The target was a heavy metal transporter from Pseudomonadota.

Target sequence: MLSLKVSGMTCGGCINAVTRAIQAQDPQAKVQADLASQVVDLETSLSAAQASQIIADAGFPVTQ

Starting minibinder sequence: GPPSERFRAWVRLDEERRILRVRVRDLETGRERIFELVAKNFDDVEEMLSDERFLRLHGIEKDDEGNYVMRGRTLRALLYAVGQPGRFELLVPN

The two are predicted to dock like this:
Amino acid sequence: MLSLKVSGMTCGGCINAVTRAIQAQDPQAKVQADLASQVVDLETSLSAAQASQIIADAGFPVTQ
Amino acid sequence: GPPSERFRAWVRLDEERRILRVRVRDLETGRERIFELVAKNFDDVEEMLSDERFLRLHGIEKDDEGNYVMRGRTLRALLYAVGQPGRFELLVPN
């Protein structure tokens, strides 16, 4: 379980974009995101560094 | 300079055809490229671009012609949203 704080998510479209970006690399990943806290919770085989880079490339840089 | 600062993009949505029309300018050379993308996830991109908070946080401006004007890095993010992330690397090299 990874929890990553990001910036720039404002709507369901943003959450969907992050989900698709992660699942393109790990199709079995489970992704939950909270707009108020800007936290993305991942059940994934990706490392924290890999997930952070994927989410940042999708437009939502990781801040923690 | 960094790729995000080298490129500028003008994006227009075509709701009827569900496509993105993209004009990209290389600010170092002045060269432009224009392409259209079928957006499998058009509704997500439309929601993101209709959200003034999203526009503000990502530095996106609207011009008088109906374009969303953004940096190359933000265009990359939109290409992820439409499900075509590899397209950016072919059209706007790092």

Every structure here was predicted, and every change in binding came from a computer's assessment of those structures, not from measurement.

The first variant changed the binder's aspartate 51 to asparagine and phenylalanine 54 to isoleucine. Asp51, in a loop, had hydrogen-bonded to target Thr10, while Phe54 in helix 2 had rested against target Thr10, Cys14 and Phe60. The pair was expected to reduce affinity greatly, and the starting design remained the parent sequence. No reliable bound arrangement emerged. Isoleucine may have covered the target less well than a flat ring, though the lost charge could also have mattered.

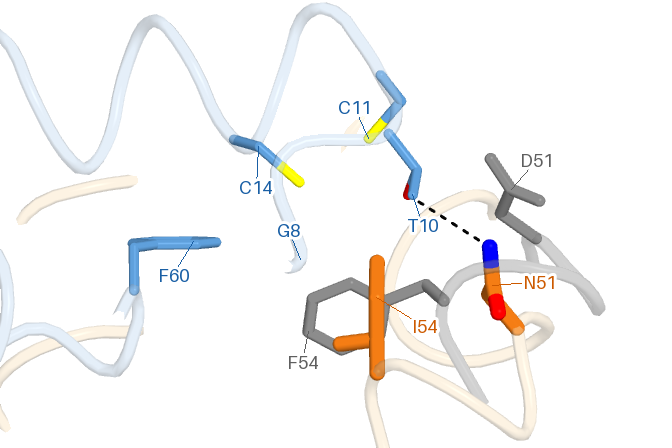
Binder aspartate 51 to asparagine and phenylalanine 54 to isoleucine, with old side chains gray, new ones orange, and target residues including Thr10, Cys14 and Phe60 blue. The close-ups each come from a single predicted structure, whose polar contacts are dashed; the discussion ignores those that don't recur across predictions.

Next came isoleucine 60 to valine, in a binder loop, and lysine 62 to arginine, in strand 4. Neither original residue had touched the target consistently. These substitutions were expected to enhance affinity, and both entered the parent sequence. The new residues also made no lasting contact, and binder Phe54 no longer met target Phe60, so the contacts did not explain the gain.

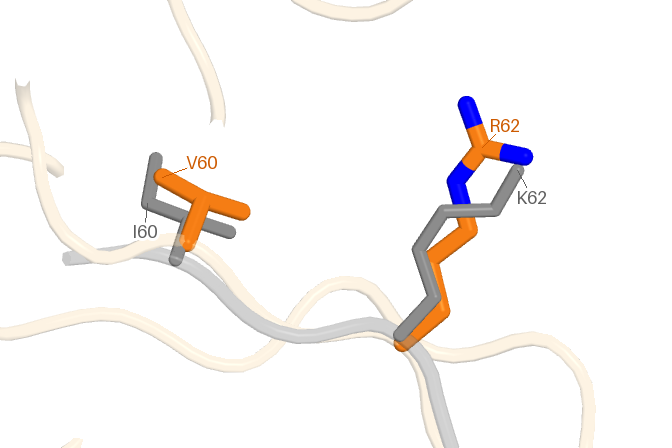
Binder isoleucine 60 to valine and lysine 62 to arginine, with no target residue near enough to draw.

The binder's phenylalanine 54 to glutamate was then paired with alanine 77 to leucine, in helix 3. Phe54 had lain against target Cys14, and Ala77 against target Phe60. Affinity was expected to fall sharply, and the binder could not be placed with confidence. A charge in a largely nonpolar contact, or crowding by leucine, could have been responsible.

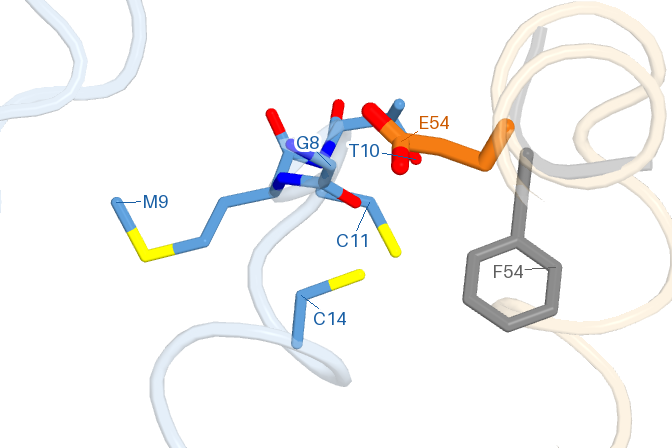
Binder phenylalanine 54 to glutamate, overlaid on the parent's pose near target Thr10, Cys11 and Cys14.

Another variant changed the binder's arginine 53 to histidine and arginine 76 to phenylalanine. From helices 2 and 3, these arginines had leaned on target Thr10 and Asp57 respectively, each hydrogen-bonding to its partner's backbone. A large reduction in affinity was expected. His53 still touched Thr10, Phe76 only grazed target Asp57 and Ala58, and both hydrogen bonds were gone. A nonpolar ring was probably a poor replacement for a positive charge beside aspartate.

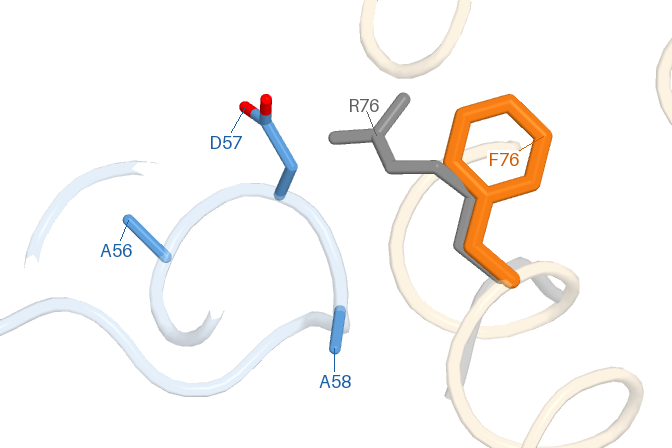
Binder arginine 76 to phenylalanine, beside target Ala56, Asp57 and Ala58.

Within the binder's helix 3, arginine 73 to phenylalanine accompanied arginine 76 to tyrosine. Arg73 had contacted target Gly59, and Arg76 had held target Asp57. This combination was expected to reduce affinity substantially. Phe73 merely brushed target Ala58 and Gly59, as Tyr76 did Asp57 and Ala58, although binder Asn41 gained a hydrogen bond to target Arg20. Rigid rings apparently followed this surface less well than flexible arginines.

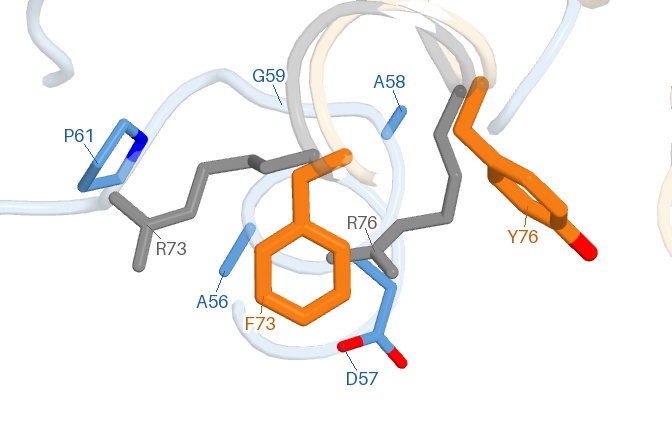
Binder arginine 73 to phenylalanine and arginine 76 to tyrosine, near target Asp57, Ala58 and Gly59.

Glutamate 47 to proline, in the binder's helix 1, was tried with phenylalanine 54 to glycine. Glu47 had touched target Cys11 and hydrogen-bonded to the backbone of target Gly13, while Phe54 had covered target Cys14. The variant was expected to reduce affinity severely, and it yielded no trustworthy complex. Proline lacks a backbone amide hydrogen and glycine is very flexible, so both may have destabilized their helices as well as removing contacts.

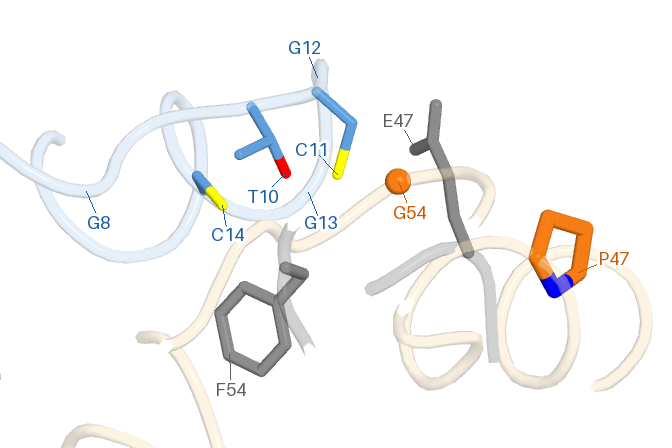
Binder glutamate 47 to proline and phenylalanine 54 to glycine, overlaid on the parent's pose near target Cys11, Gly13 and Cys14.

The next binder substitutions were glutamate 47 to tyrosine and alanine 81 to asparagine. Glu47 had engaged target Cys11 and Gly13, and Ala81 in helix 3 had hydrogen-bonded through its backbone to target Arg20. Expected affinity dropped steeply, with the binding geometry left uncertain. Tyrosine may have failed to reproduce glutamate's hydrogen bond, or asparagine may have obstructed the approach of Arg20.

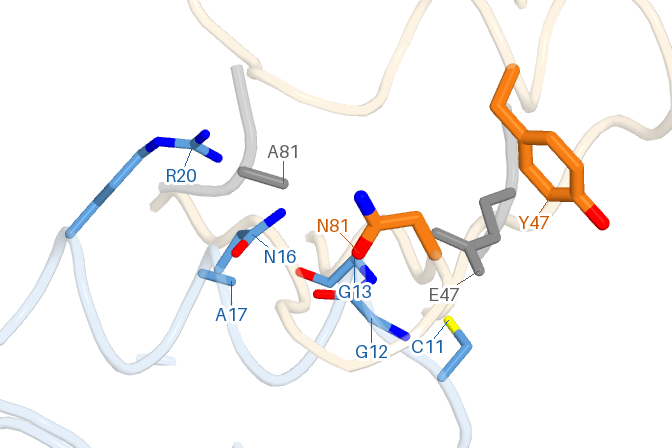
Binder glutamate 47 to tyrosine and alanine 81 to asparagine, overlaid on the parent's pose near target Cys11, Gly13 and Arg20.

Methionine 48 to isoleucine, in the binder's helix 1, came with arginine 76 to lysine. Met48 had nestled against target Cys11, Gly13 and Cys14, and Arg76 had bonded to the backbone of target Asp57. Together they were expected to reduce affinity greatly. Ile48 kept the same partners, and Lys76 touched Asp57 without the hydrogen bond. Binder Asn41 even gained a hydrogen bond to target Arg20, and binder Phe54 regained target Phe60. The contacts hardly explained so large a loss, although branched isoleucine may have fitted less snugly than methionine.

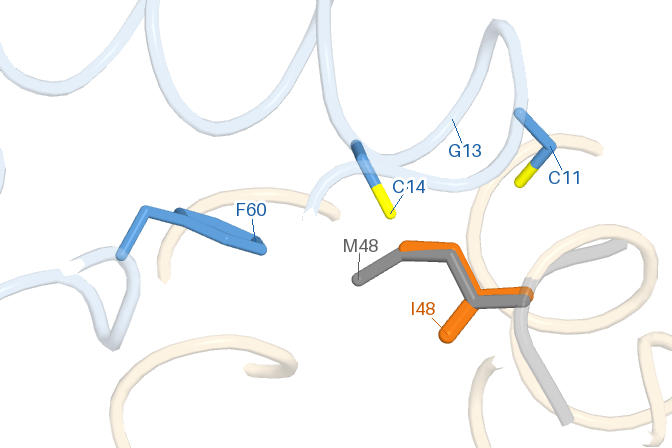
Binder methionine 48 to isoleucine, with target Cys11, Gly13, Cys14 and Phe60.

The following variant changed the binder's glutamate 36 to serine and tyrosine 80 to alanine. Glu36, in strand 3, had made no persistent target contact, whereas Tyr80 in helix 3 had spanned target Ala17, Ala21 and Ala58. The pair was expected to enhance affinity and was carried into the parent sequence. Ala80 retained only Ala17, but binder Pro85 now met target Ala21, and binder Asn41 hydrogen-bonded to target Arg20. Binder Arg76 lost its hydrogen bond to target Asp57, suggesting that this bond was dispensable. Removing the bulky ring may have let the surfaces settle together, though its effect was not separated from that of Ser36.

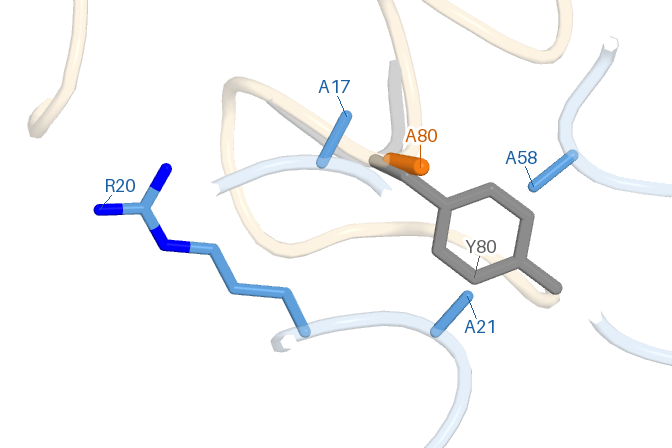
Binder tyrosine 80 to alanine, facing target Ala17, Arg20, Ala21 and Ala58.

In the binder's helix 1, aspartate 44 to glutamine was combined with glutamate 47 to lysine. Asp44 had touched target Gly13, hydrogen-bonded to target Asn16 and formed a salt bridge with target Arg20; Glu47 had contacted target Cys11 and Gly13. A major reduction in affinity was expected, and no dependable placement was found. Glutamine could not form a salt bridge, nor lysine accept a hydrogen bond through its charged tip, so two anchors were probably lost together.

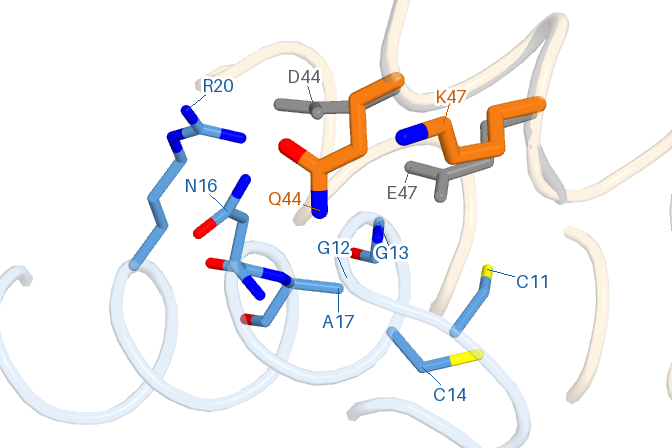
Binder aspartate 44 to glutamine and glutamate 47 to lysine, overlaid on the parent's pose near target Gly13, Asn16 and Arg20.

Alanine 77 to phenylalanine and alanine 80 to valine followed, in the binder's helix 3. The alanines had sat against target Phe60 and Ala17, respectively. These substitutions were expected to reduce affinity sharply. Phe77 lay instead on target Ala58 and Gly59, and Val80 scarcely reached target Asp57 and Ala58. Binder Glu47 gained a hydrogen bond to the backbone of target Gly12, but binder Asn41, His58 and Arg73 lost interactions with target Arg20, Gly8 and Gly59, respectively. The added bulk seemingly shifted the binder across the target.

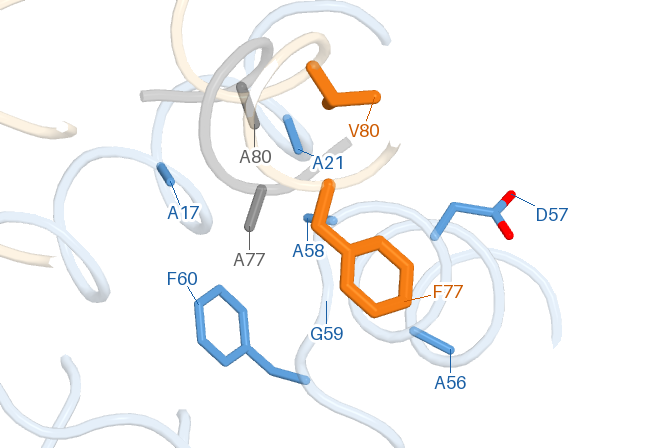
Binder alanine 77 to phenylalanine and alanine 80 to valine, near target Ala17, Ala58 and Phe60.

A further variant changed the binder's arginine 8 to threonine and alanine 77 to glycine. Arg8, in strand 1, had lacked a regular target partner, while Ala77 had touched target Phe60. This was expected to reduce affinity. Gly77 only skimmed target Asp57, Ala58 and Gly59, and binder Asn41 lost its hydrogen bond to target Arg20. Alanine's methyl group probably supplied useful packing and helix stability, though an effect of Thr8 could not be excluded.

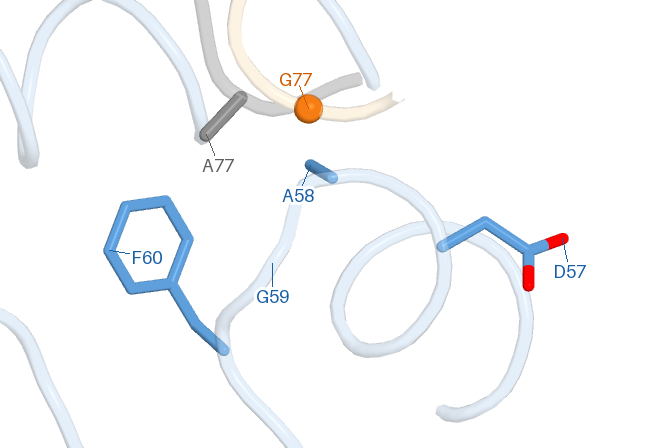
Binder alanine 77 to glycine, beside target Asp57, Ala58, Gly59 and Phe60.

The binder's alanine 77 to aspartate was next joined by proline 85 to tyrosine, in a loop. Ala77 had met target Phe60, and Pro85 target Ala21. Expected affinity was much reduced. Asp77 rested on target Ala58 and Gly59, while Tyr85 made only glancing contact with target Arg20 and Ala21. Binder Glu47 and Arg73 gained hydrogen bonds to the target backbone, but binder Asn41, Arg73 and Arg76 each lost an earlier interaction. Aspartate likely suited the nonpolar Phe60 poorly, and losing proline may have loosened the loop.

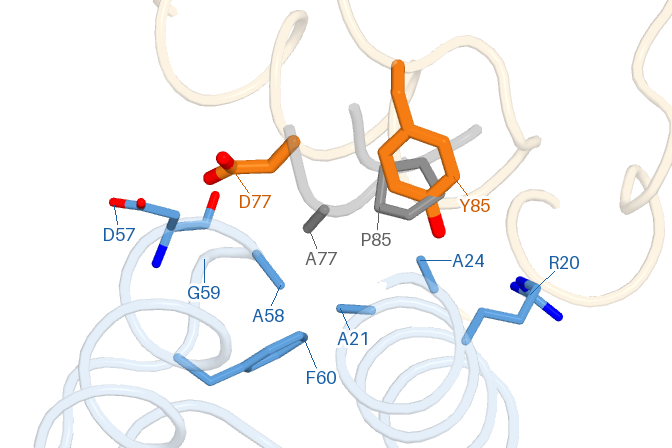
Binder alanine 77 to aspartate and proline 85 to tyrosine, near target Arg20, Ala21, Ala58 and Phe60.

Arginine 73 to tryptophan and alanine 81 to glutamate were then made in the binder. Arg73 had lain along target Gly59, and the backbone of Ala81 had bonded to target Arg20. The variant was expected to reduce affinity greatly, and its position on the target was unresolved. Although glutamate could in principle pair with Arg20, either larger side chain may have lacked room.

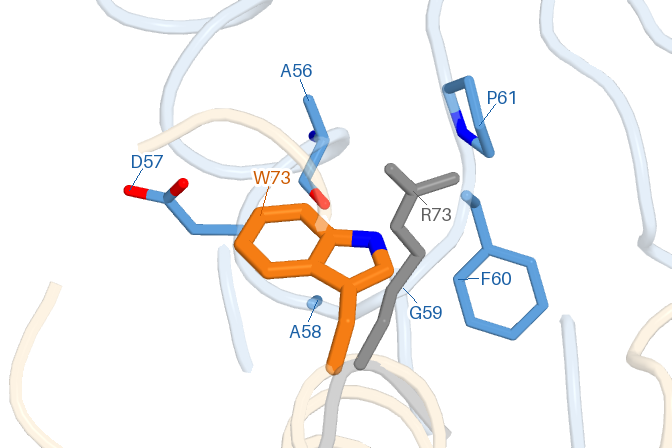
Binder arginine 73 to tryptophan, overlaid on the parent's pose near target Ala58, Gly59 and Pro61.

Another binder variant carried methionine 48 to arginine and histidine 58 to threonine. Met48 had covered target Cys11, Gly13 and Cys14. His58, in helix 2, had touched target Gly8 and Phe60 and hydrogen-bonded to the Gly8 backbone. A steep reduction in affinity was expected, with no convincing complex. Arginine plausibly forced a charge against the cysteines, while threonine may have been too short to reach Gly8.

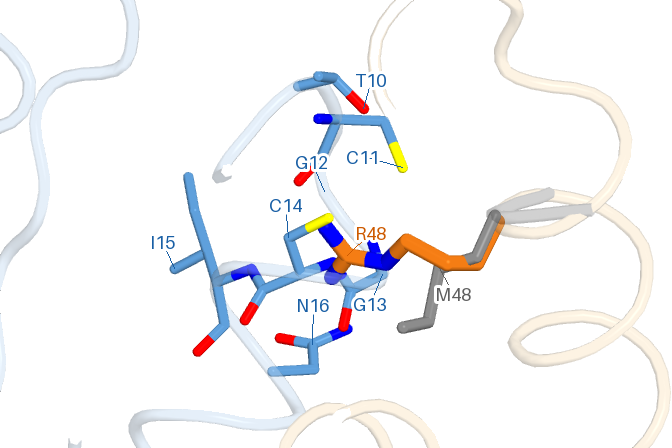
Binder methionine 48 to arginine, overlaid on the parent's pose near target Cys11, Gly13 and Cys14.

The binder's alanine 80 to glutamate was tested with proline 85 to glutamine. The old residues had contacted target Ala17 and Ala21, respectively. The pair was expected to reduce affinity substantially. Glu80 now touched target Ala58, while Gln85 lay against target Arg20 and Ala24 and hydrogen-bonded to the Arg20 backbone. That new bond apparently could not replace compact nonpolar contacts with the target helix.

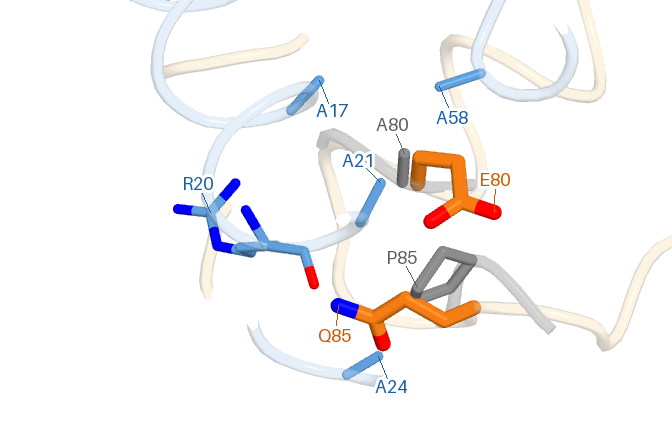
Binder alanine 80 to glutamate and proline 85 to glutamine, with target Ala17, Arg20, Ala21, Ala24 and Ala58.

Aspartate 44 to arginine was paired with glutamate 47 to serine in the binder. Asp44 had engaged target Gly13, Asn16 and Arg20, and Glu47 target Cys11 and Gly13. These substitutions were expected to reduce affinity severely, and no bound structure could be trusted. The new arginine probably repelled Arg20, and serine may have lacked glutamate's reach.

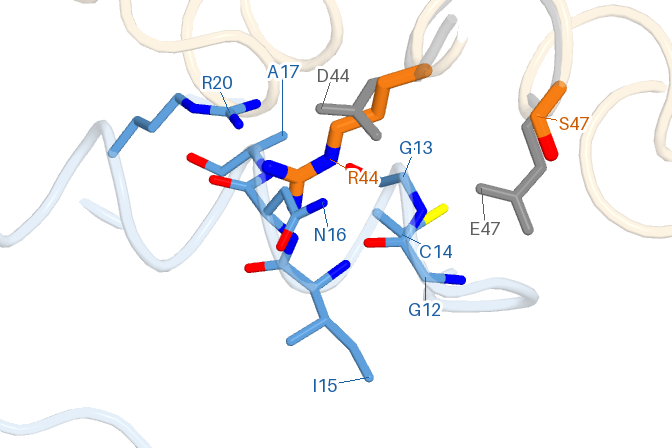
Binder aspartate 44 to arginine and glutamate 47 to serine, overlaid on the parent's pose near target Gly13, Asn16 and Arg20.

The best design combined glutamate 36 to serine, isoleucine 60 to valine, lysine 62 to arginine and tyrosine 80 to alanine. Together these were expected to enhance affinity greatly over the starting binder, and the interface was predicted with confidence.

Final sequence: GPPSERFRAWVRLDEERRILRVRVRDLETGRERIFSLVAKNFDDVEEMLSDERFLRLHGVERDDEGNYVMRGRTLRALLAAVGQPGRFELLVPN

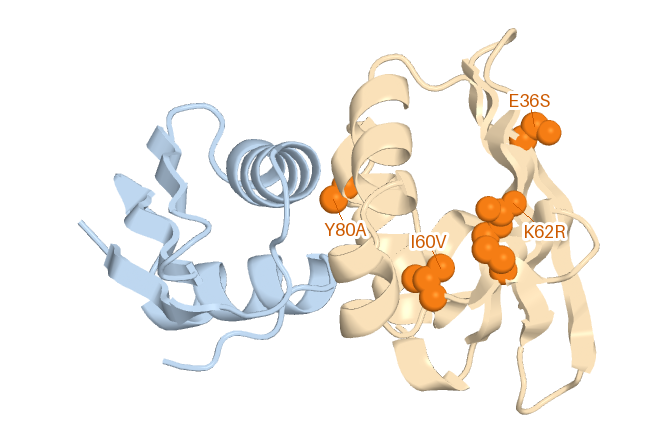
The whole final complex, with the target pale blue, the binder pale orange, and side chains that differ from the start as orange spheres.

Because substitutions always came in pairs, the preference at any single position remained an inference. Around the target's cysteines, the predictions favored nonpolar cover from binder Met48 and Phe54, bordered by hydrogen bonds from binder Asp51 to target Thr10 and binder His58 to target Gly8, with binder Arg53 alongside. They also favored acidic binder residues at 44 and 47, facing target Arg20 and the Gly13 backbone, respectively.

In and beyond the binder's helix 3, the predictions favored flexible arginines at 73 and 76, alanines at 77, 80 and 81, and proline at 85. They disfavored variants that removed the helix 1 acids, put aromatic rings at 73 or 76, added bulk or charge at the alanines, trimmed 77 to glycine, or replaced Met48 or Phe54, even with nonpolar isoleucine.